Shaping a minibinder for lactoylglutathione lyase

The target was lactoylglutathione lyase from Bacillales, or possibly one domain of it. Its site comprised two helical stretches, an adjoining loop and nearby strands, with exposed aromatic rings among charged side chains. The binder was a two-helix protein of 64 residues. All structures and binding outcomes here were computed, and none was measured in an experiment.

The target sequence was: MVNVHIGLNVKNISESQTFYKRFLGVKPVKVKDDYVKFLTQEPNLNLTLTQRNKVAGNQINHLGIQVETKEDVLKHKERLEREGFFAREELNTTCCYAVQDKFWVTDPDGNEWEYFYTKQDSE

The starting binder was: GKEEELEQLRAYMQRRLDNMEKNVEKALEEDPSEETRERERRKAQAFMAALQREYEEDAAAILA

Here is the predicted structure of the unmutated complex.
């Protein structure tokens, strides 16, 4: 079992815990006064939040979860909107059908997350 | 105290509103069509209504 591990500095641990609980759809596995850990399986992710007095986060352009189908993108968008998120959409404009290829949500510290589908390269 | 908790709650809600507005602006920069403008307006209105309700619930819990 291989997990991607991402450690985020956050300004307010309570706000970020609420955001990531809703964003990932799981409860944290560890909660401390200034630290929270999430473990997920789809994707295999070990996400930690550490509260800091200063948060400077411009070196990471964005983060993403790649899903298997365009229908999965829409499913997650609808789930997150029910959880009180504002999802910024991008539609496939090179096709005569308007199909949801990706959307973005922004966490409390300004990190952008995308859920996206990209046609799998078979080559 | 309760007053400080309420001020922290208001600041949090304002940051969420600011983030929504930033994302609307980005969407319109990518596609300034009337269709996108109307879609984003509708989404923003729904988001703001939900945000207001969440604020009222959380504020009531603080004051209880």
């Amino acid at each position: 079992m291989v997990n991607v591990h991402i450690g985020l500095n956050v300004k307010n641990i309570s706000e970020s815990q609420t955001f990531y609980k809703r964003f990932l759809g799981v409860k944290p596995v560890k909660v401390k006064d200034d630290y929270v850990k999430f473990l997920t399986q789809e994707p295999n992710l070990n996400l930690t939040l550490t509260q800091r007095n200063k948060v400077a986060g411009n070196q990471i352009n964005h983060l993403g979860i790649q899903v298997e189908t365009k229908e999965d993108v829409l499913k997650h968008k609808e789930r997150l909107e029910r959880e009180g998120f504002f999802a910024r959409e991008e539609l496939n404009t090179t096709c005569c059908y308007a199909v949801q290829d990706k959307f973005w949500v922004t966490d409390p510290d300004g990190n952008e997350w995308e859920y996206f589908y990209t046609k799998q390269d078979s080559e | 105290g309760k007053e400080e908790e309420l001020e922290q709650l208001r600041a949090y809600m304002q940051r969420r509103l600011d983030n929504m507005e930033k994302n609307v602006e980005k969407a319109l920069e990518e596609d300034p069509s009337e269709e996108t403008r109307e879609r984003e307006r509708r989404k923003a209105q729904a988001f703001m209504a939900a945000l207001q309700r969440e604020y009222e619930e959380d504020a009531a819990a603080i004051l209880a």

In the starting model, the binder's Met20, Asn23, Val24, Lys43 and Phe47 gathered around Phe86 in the target's loop. Farther along, the binder's Arg15 and Glu54 formed salt bridges with the target's Glu15 and Arg22. Each candidate added substitutions to the running best and was compared with it.

The first candidate combined R16M, K22I and E40R, and the predicted call on binding was a loss. Before the change, the binder's Arg16 sat near the like-charged Arg22 of the target, its Glu40 grazed the target's Phe86, and its Lys22 had no lasting partner. The variant could not be placed reliably, so contacts offered no explanation.

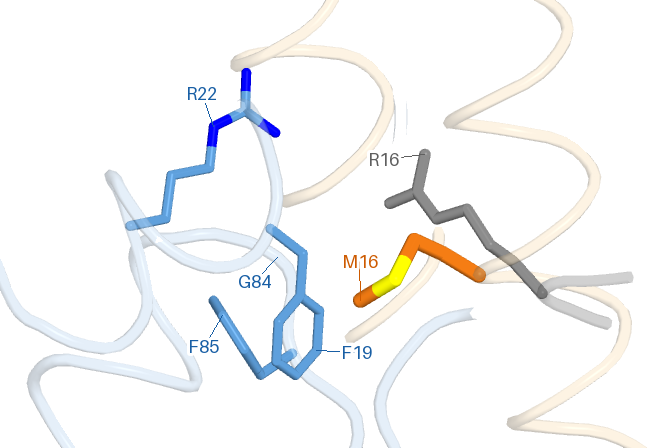
R16M is shown near the target's Phe19, Arg22 and Phe85, with the old side chain gray, the new one orange and target residues blue. Each close-up shows one of several predicted models, with close polar atoms joined by dashes; the discussion ignores those that don't recur across predictions.

For the Y12D, N19E and A27R variant, the interface was predicted to bind worse. Its position was uncertain, but the old contacts suggested reasons. It lost the ring resting on the target's Glu15 and put acids near that residue and Asp107, while the new arginine replaced an alanine lying against the target's Arg88. Each change risked charge repulsion.

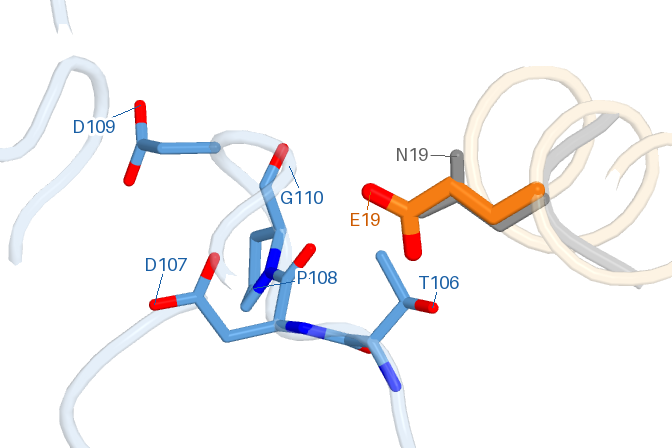
N19E is overlaid on the earlier pose near the target's Thr106, Asp107 and Pro108.

Following V24A, K26R and E54F, the modeled complex was less stable. The binder's Val24 had touched the target's Phe86, while Lys26 and Glu54 had paired with the target's Glu112 and Arg22. Alanine offers a ring less surface and phenylalanine cannot form a salt bridge, but without a dependable pose the cause stayed open.

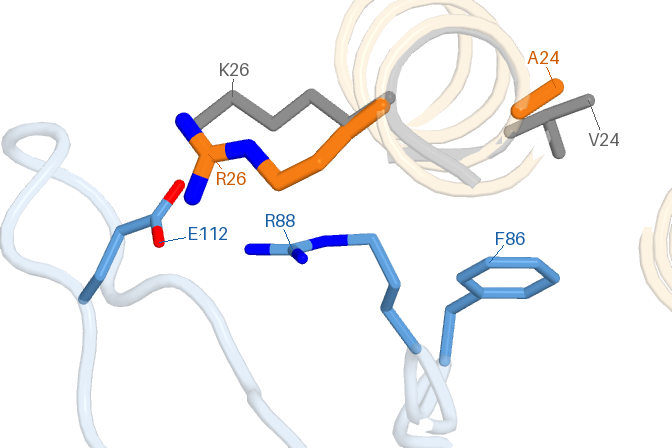
K26R and V24A are overlaid on the earlier pose beside the target's Phe86, Arg88 and Glu112.

Introduced together, M20W, N23Y and V24Y were a predicted setback for binding. All the original side chains lay against the target's Phe86, and Asn23 also hydrogen-bonded to the target's Arg88 and Thr106. No clear binding arrangement emerged, perhaps because so many large rings overfilled an occupied space.

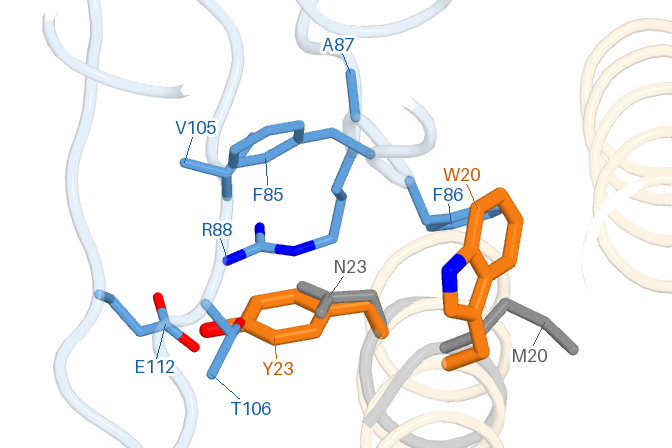
N23Y and M20W are overlaid on the earlier pose near the target's Phe86, Arg88 and Thr106.

With D58E included, the binder was expected to track the running best closely. The acid on the second helix grew by a methylene, but neither version held a contact with the target. The starting design stayed in place.

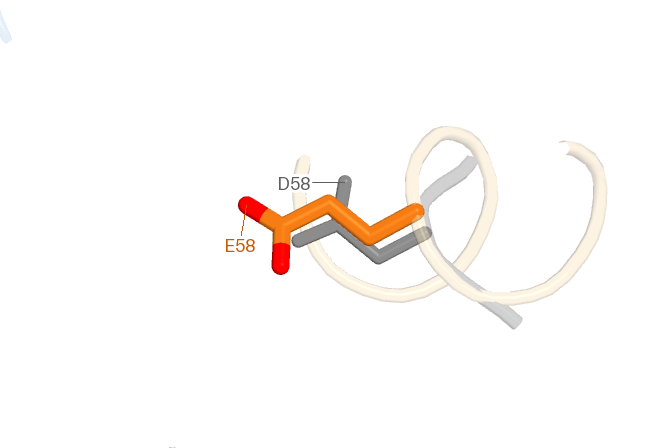
D58E is shown with no target residue close enough to draw.

The computed call for R15Q, R39Y and K43R was a loss. The binder's Arg15 and Arg39 had bridged to the target's Glu15 and Glu89, and its Lys43 had lain on the target's Phe86 while hydrogen-bonding to the backbone of Ala87. Giving up those bridges may have hurt, though the new pose was too uncertain to tell.

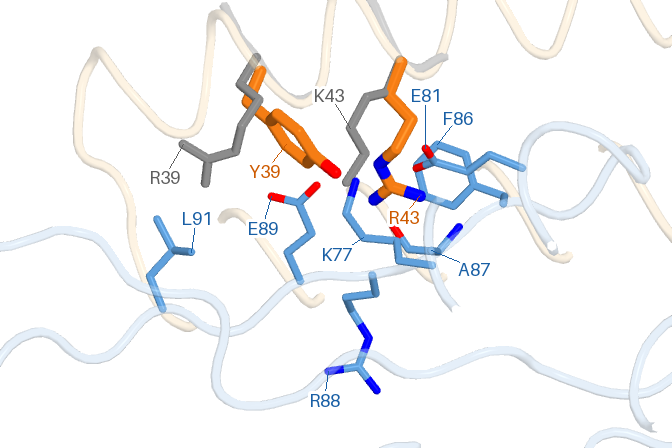
K43R and R39Y are overlaid on the earlier pose near the target's Glu81, Phe86 and Glu89.

For the N23D, V24F and E54H variant, the model indicated weaker binding, with no trustworthy placement. Unlike asparagine, aspartate cannot donate a side-chain hydrogen bond, and here it brought negative charge near the target's Glu112. Phenylalanine may have crowded the target's Phe86, and histidine replaced the acid paired with the target's Arg22.

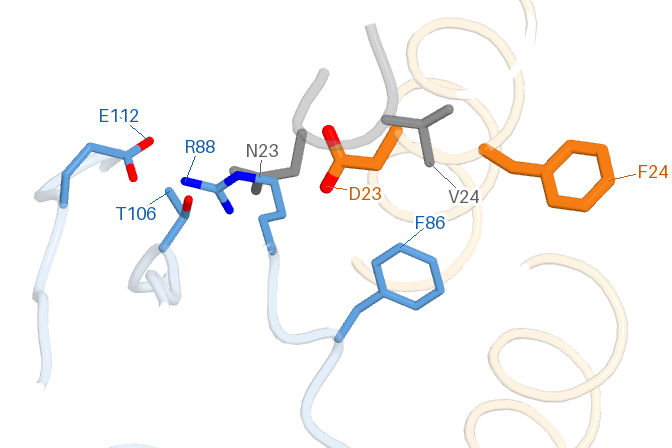
N23D and V24F are shown with the target's Phe86, Arg88, Thr106 and Glu112.

Following N23Q, the complex was predicted to be more stable. Glutamine kept the packing on the target's Phe86 and Arg88 and the hydrogen bonds to Arg88 and Thr106, while the binder's Asn19 settled against that threonine. Its own partners were unchanged, so I infer that the longer amide reached them more comfortably. This candidate became the running best.

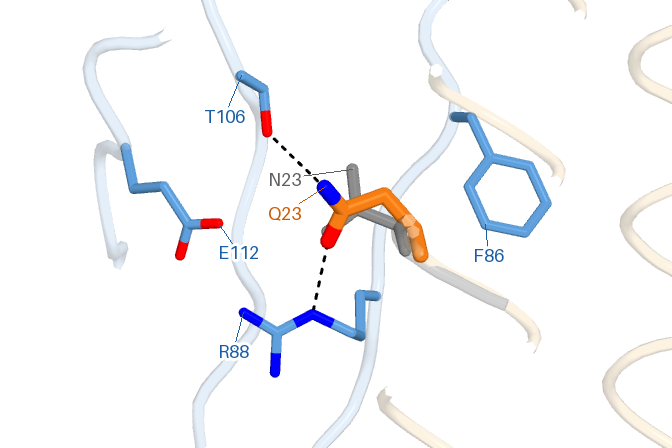
N23Q is shown among the target's Phe86, Arg88, Thr106 and Glu112.

Introduced into that binder, Q8D, E40Y and D58E were a computed improvement. Where Glu40 had only brushed the target's Phe86, tyrosine packed against it and hydrogen-bonded to the backbone of the target's Glu89, a fitting use of a ring with a polar tip. The binder's Lys43 gained a bridge to the target's Glu81, though its Asn19 eased off Thr106. Positions 8 and 58 had no steady partners, making tyrosine the likeliest contributor, although it was never tested alone. All three were carried forward.

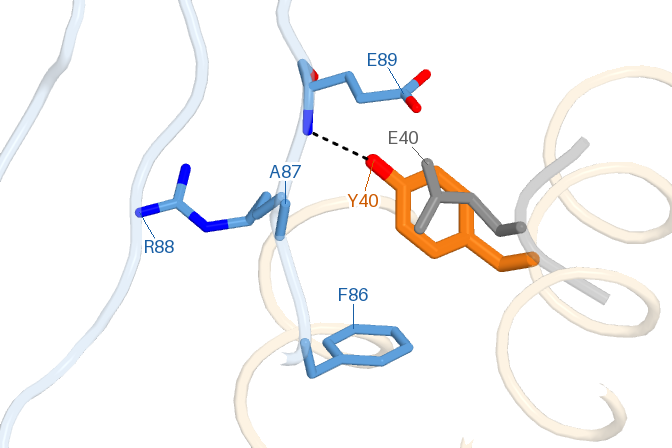
E40Y is shown beside the target's Phe86, Ala87, Arg88 and Glu89.

With A11G, R16M and E54A included, the binder was predicted to outbind the running best by a wide margin. Arg16 had hydrogen-bonded to the backbone of the target's Gly84 but sat near the positive Arg22. Methionine instead packed on the target's Phe19 and Phe85, which suits a flexible, nonpolar side chain. Gly11 just reached the target's Glu15, and Ala54 gave up the bridge to Arg22.

The binder's Tyr12 also gained the target's Thr18 and Phe19, and its Asp8 met Ser14, while its Ala27 left Arg88. The smaller side chains may have let the helices seat more closely. R16M had appeared in a losing combination earlier, so the credit belonged to the set, which became the running best.

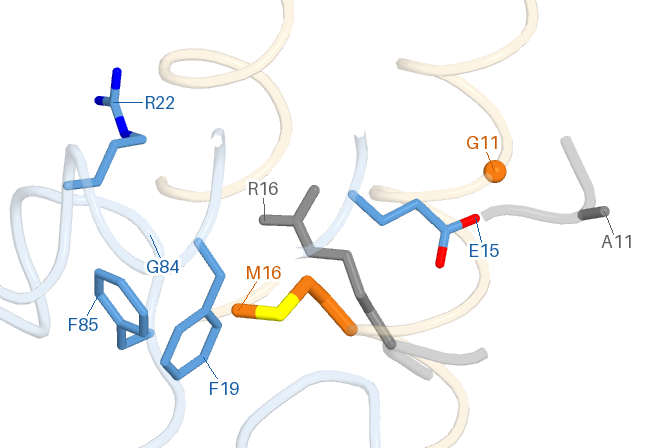
R16M and A11G are shown with the target's Glu15, Phe19, Arg22 and Phe85.

The predicted call for R15K, K43E and E57W was a large loss. Lysine at 15 preserved the bridge to the target's Glu15. Glutamate at 43, however, lost the bridges to the target's Glu81 and Glu89 and the bond to Ala87, and tryptophan at 57 lost a bridge to the target's Arg22. The binder's Lys26 also let go of Glu112. Reversing a charge between acidic neighbors was probably costly.

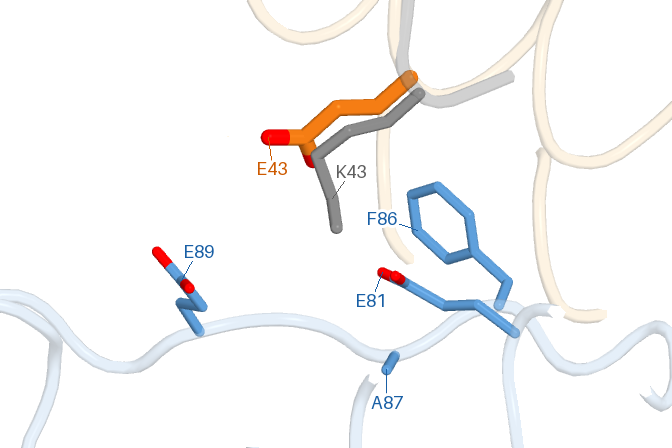
K43E is shown near the target's Glu81, Phe86, Ala87 and Glu89.

For the E5Q, E7R and Q45A variant, the interface was computed to bind about the same. None of these binder positions engaged the target before or after, which probably explains why even a charge reversal was tolerated. They were not retained.

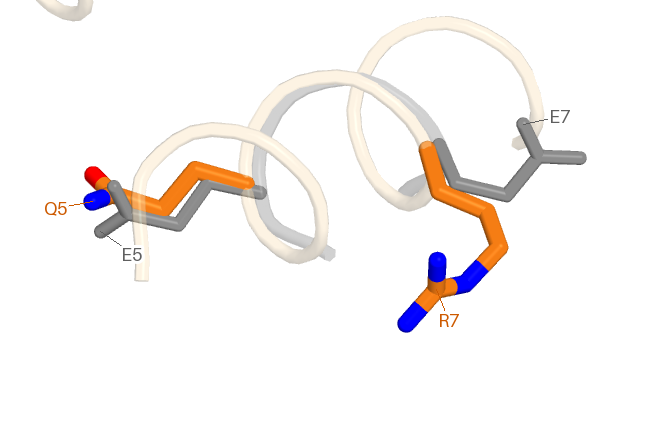
E5Q and E7R are shown with no target residue within drawing range.

Following G11H, Y12W and R15D, the modeled complex was less stable. Histidine only skimmed the target's Glu15, as glycine had, and tryptophan kept the tyrosine's partners while adding the target's Arg22. But aspartate turned the salt bridge with Glu15 into a meeting of like charges, a plausible source of the decline. The binder's Asn19 and Gln23 also lost hydrogen bonds to the target's strands.

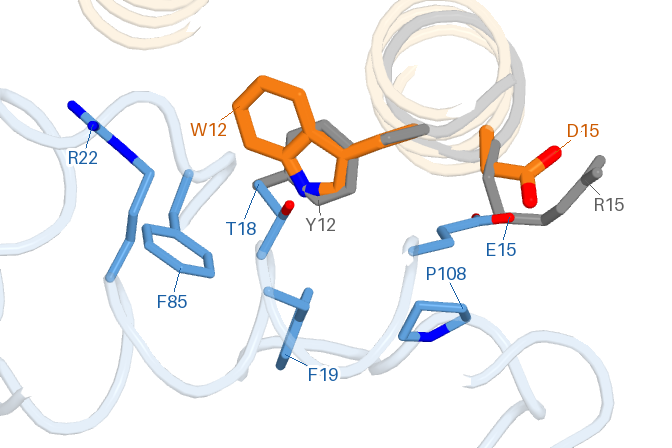
Y12W and R15D are shown near the target's Glu15, Thr18, Phe19 and Arg22.

Introduced together, M20A, A27E and R53P were a predicted setback. Glutamate at 27 gained a bridge to the target's Arg88 and packed on Leu91, though the binder's Lys26 slipped off that arginine. Alanine at 20 still touched the target's Phe86, with less surface to offer. Position 53 made no contact, but proline tends to disrupt a helix, and such costs may have outweighed the new bridge.

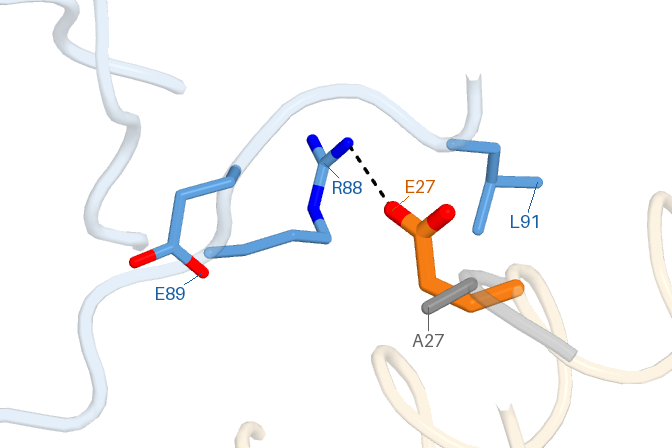
A27E is shown beside the target's Arg88, Glu89 and Leu91.

With M16I, A54D and E57L included, the binder was expected to fall far short of the running best. The pose shifted, and isoleucine lay on the target's Pro108, away from the Phe19 and Phe85 that methionine had covered. The binder's Tyr12 left Thr18 and Phe19 too. Aspartate at 54 bridged to the target's Arg22 but approached its Glu15, while leucine at 57 lost its own bridge to Arg22. A branched side chain at 16 may have fitted the aromatic patch poorly.

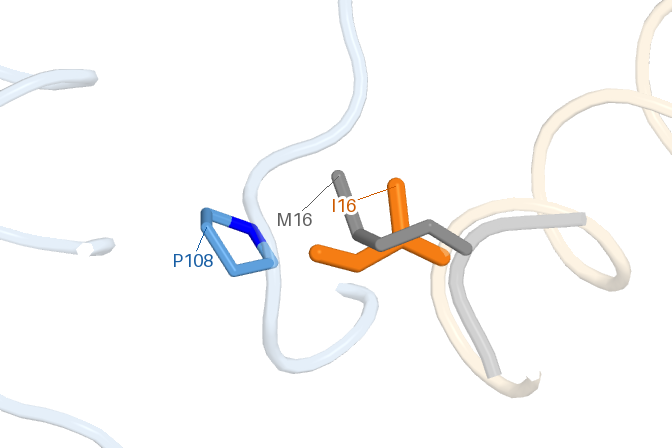
M16I is shown near the target's Pro108, with the old binder overlaid on the new pose.

The computed call for A59R was essentially no change. Neither alanine nor arginine engaged the target from this spot late in the second helix, and the running best stood.

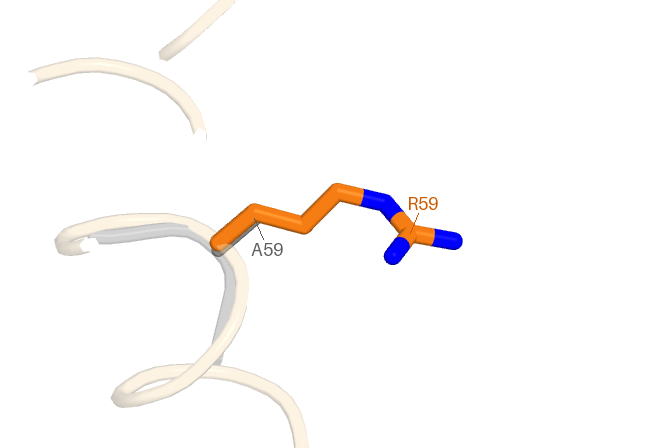
A59R is shown without any target residue near enough to include.

For the R15Q, Q23N and D31Y variant, the interface was predicted to bind far worse. Glutamine at 15 kept the target's Pro108 but lost the bridge to Glu15. Asparagine at 23 lacked a hydrogen bond that glutamine by then made to the target's Glu112, consistent with its shorter reach. The binder's Glu57 also parted from Arg22. Tyrosine in the binder's loop added the target's Thr93 to its Leu91 contact, apparently too little to compensate.

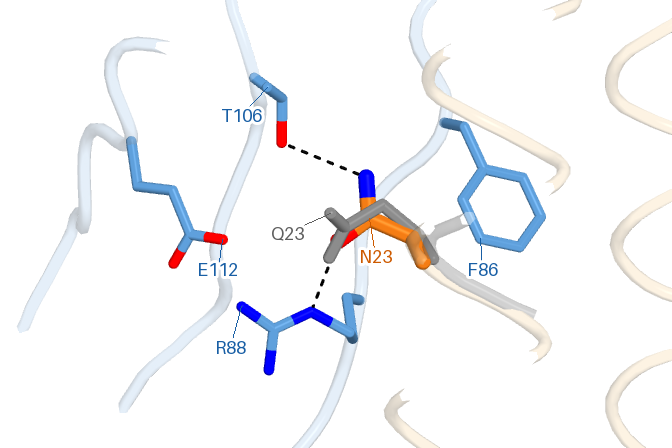
Q23N is shown with the target's Phe86, Arg88, Thr106 and Glu112.

Following E30R, R39I and A44R, the modeled complex was about equally stable. Arginine at 30 gained a bridge to the target's Glu90 but came near its Arg88. Position 39 traded a faint contact with the target's Glu89 for packing on Leu91, and position 44 still only brushed Phe86. These peripheral changes may have been minor or offsetting, and none was kept.

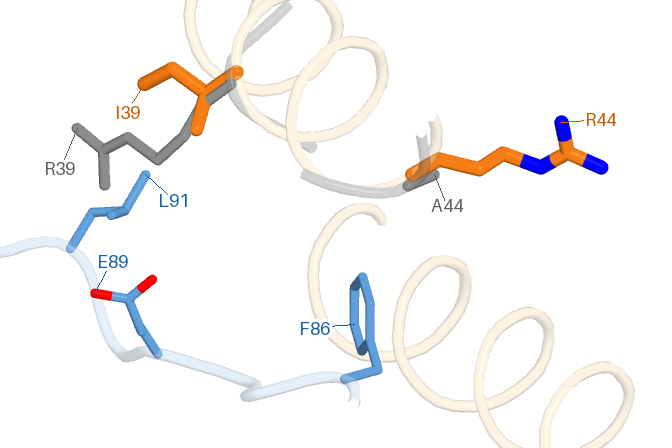
R39I and A44R are shown near the target's Phe86, Glu89 and Leu91.

Introduced into the running best, D8L, K43W and E58Y were a large predicted setback. The binder's Asp8 had rested on the target's Ser14, its Lys43 had bridged to Glu81 and Glu89, and its Glu58 had come to pair with the target's Lys21 and Arg22. Uncharged replacements could not make those bridges, a likely cost, though the variant had no reliable pose.

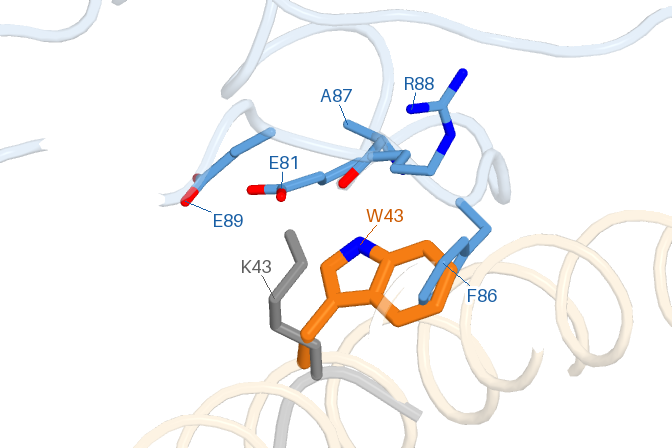
K43W is overlaid on the earlier pose near the target's Glu81, Phe86 and Glu89.

The best design overall therefore carried Q8D, A11G, R16M, N23Q, E40Y, E54A and D58E. It was predicted to bind far better than the start, with a confidently modeled interface.

Its sequence was: GKEEELEDLRGYMQRMLDNMEKQVEKALEEDPSEETRERYRRKAQAFMAALQRAYEEEAAAILA

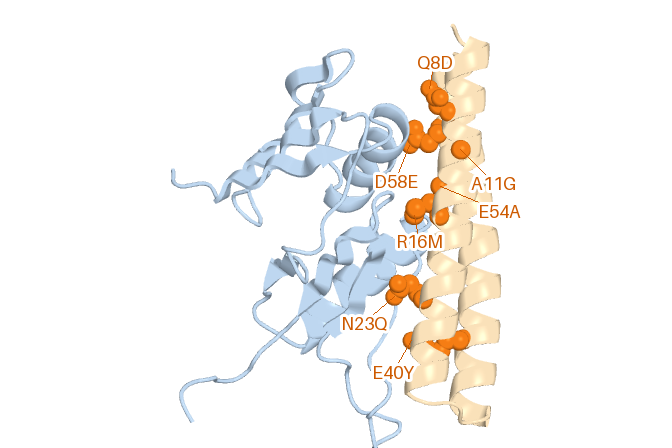
The whole final complex is shown with the target pale blue, the binder pale orange and side chains that differ from the start as orange spheres.

So what did this target want? The predictions favored a nonpolar center, with the binder's Met20, Val24, Tyr40 and Phe47 around the target's Phe86, Met16 on the target's Phe19 and Phe85, and Tyr12 on its Thr18 and Phe19. Beside that center, they favored the long, neutral amide of the binder's Gln23, the only substitution shown to improve predicted binding on its own.

Around the edge, they favored matched charges: the binder's Arg15 facing the target's Glu15, Lys26 facing Glu112, Lys43 between Glu81 and Glu89, and the acids at 57 and 58 facing Arg22, with 58 also reaching Lys21. Small residues at binder positions 11 and 54 accompanied the largest predicted gain.

The predictions disfavored removing or reversing those charges, placing large rings at binder positions 20, 23 and 24, using isoleucine at 16, and putting proline inside a helix. Those warnings came from grouped substitutions, so each remains an inference. Changes at binder positions 5, 7, 45 and 59, away from the interface, made little predicted difference.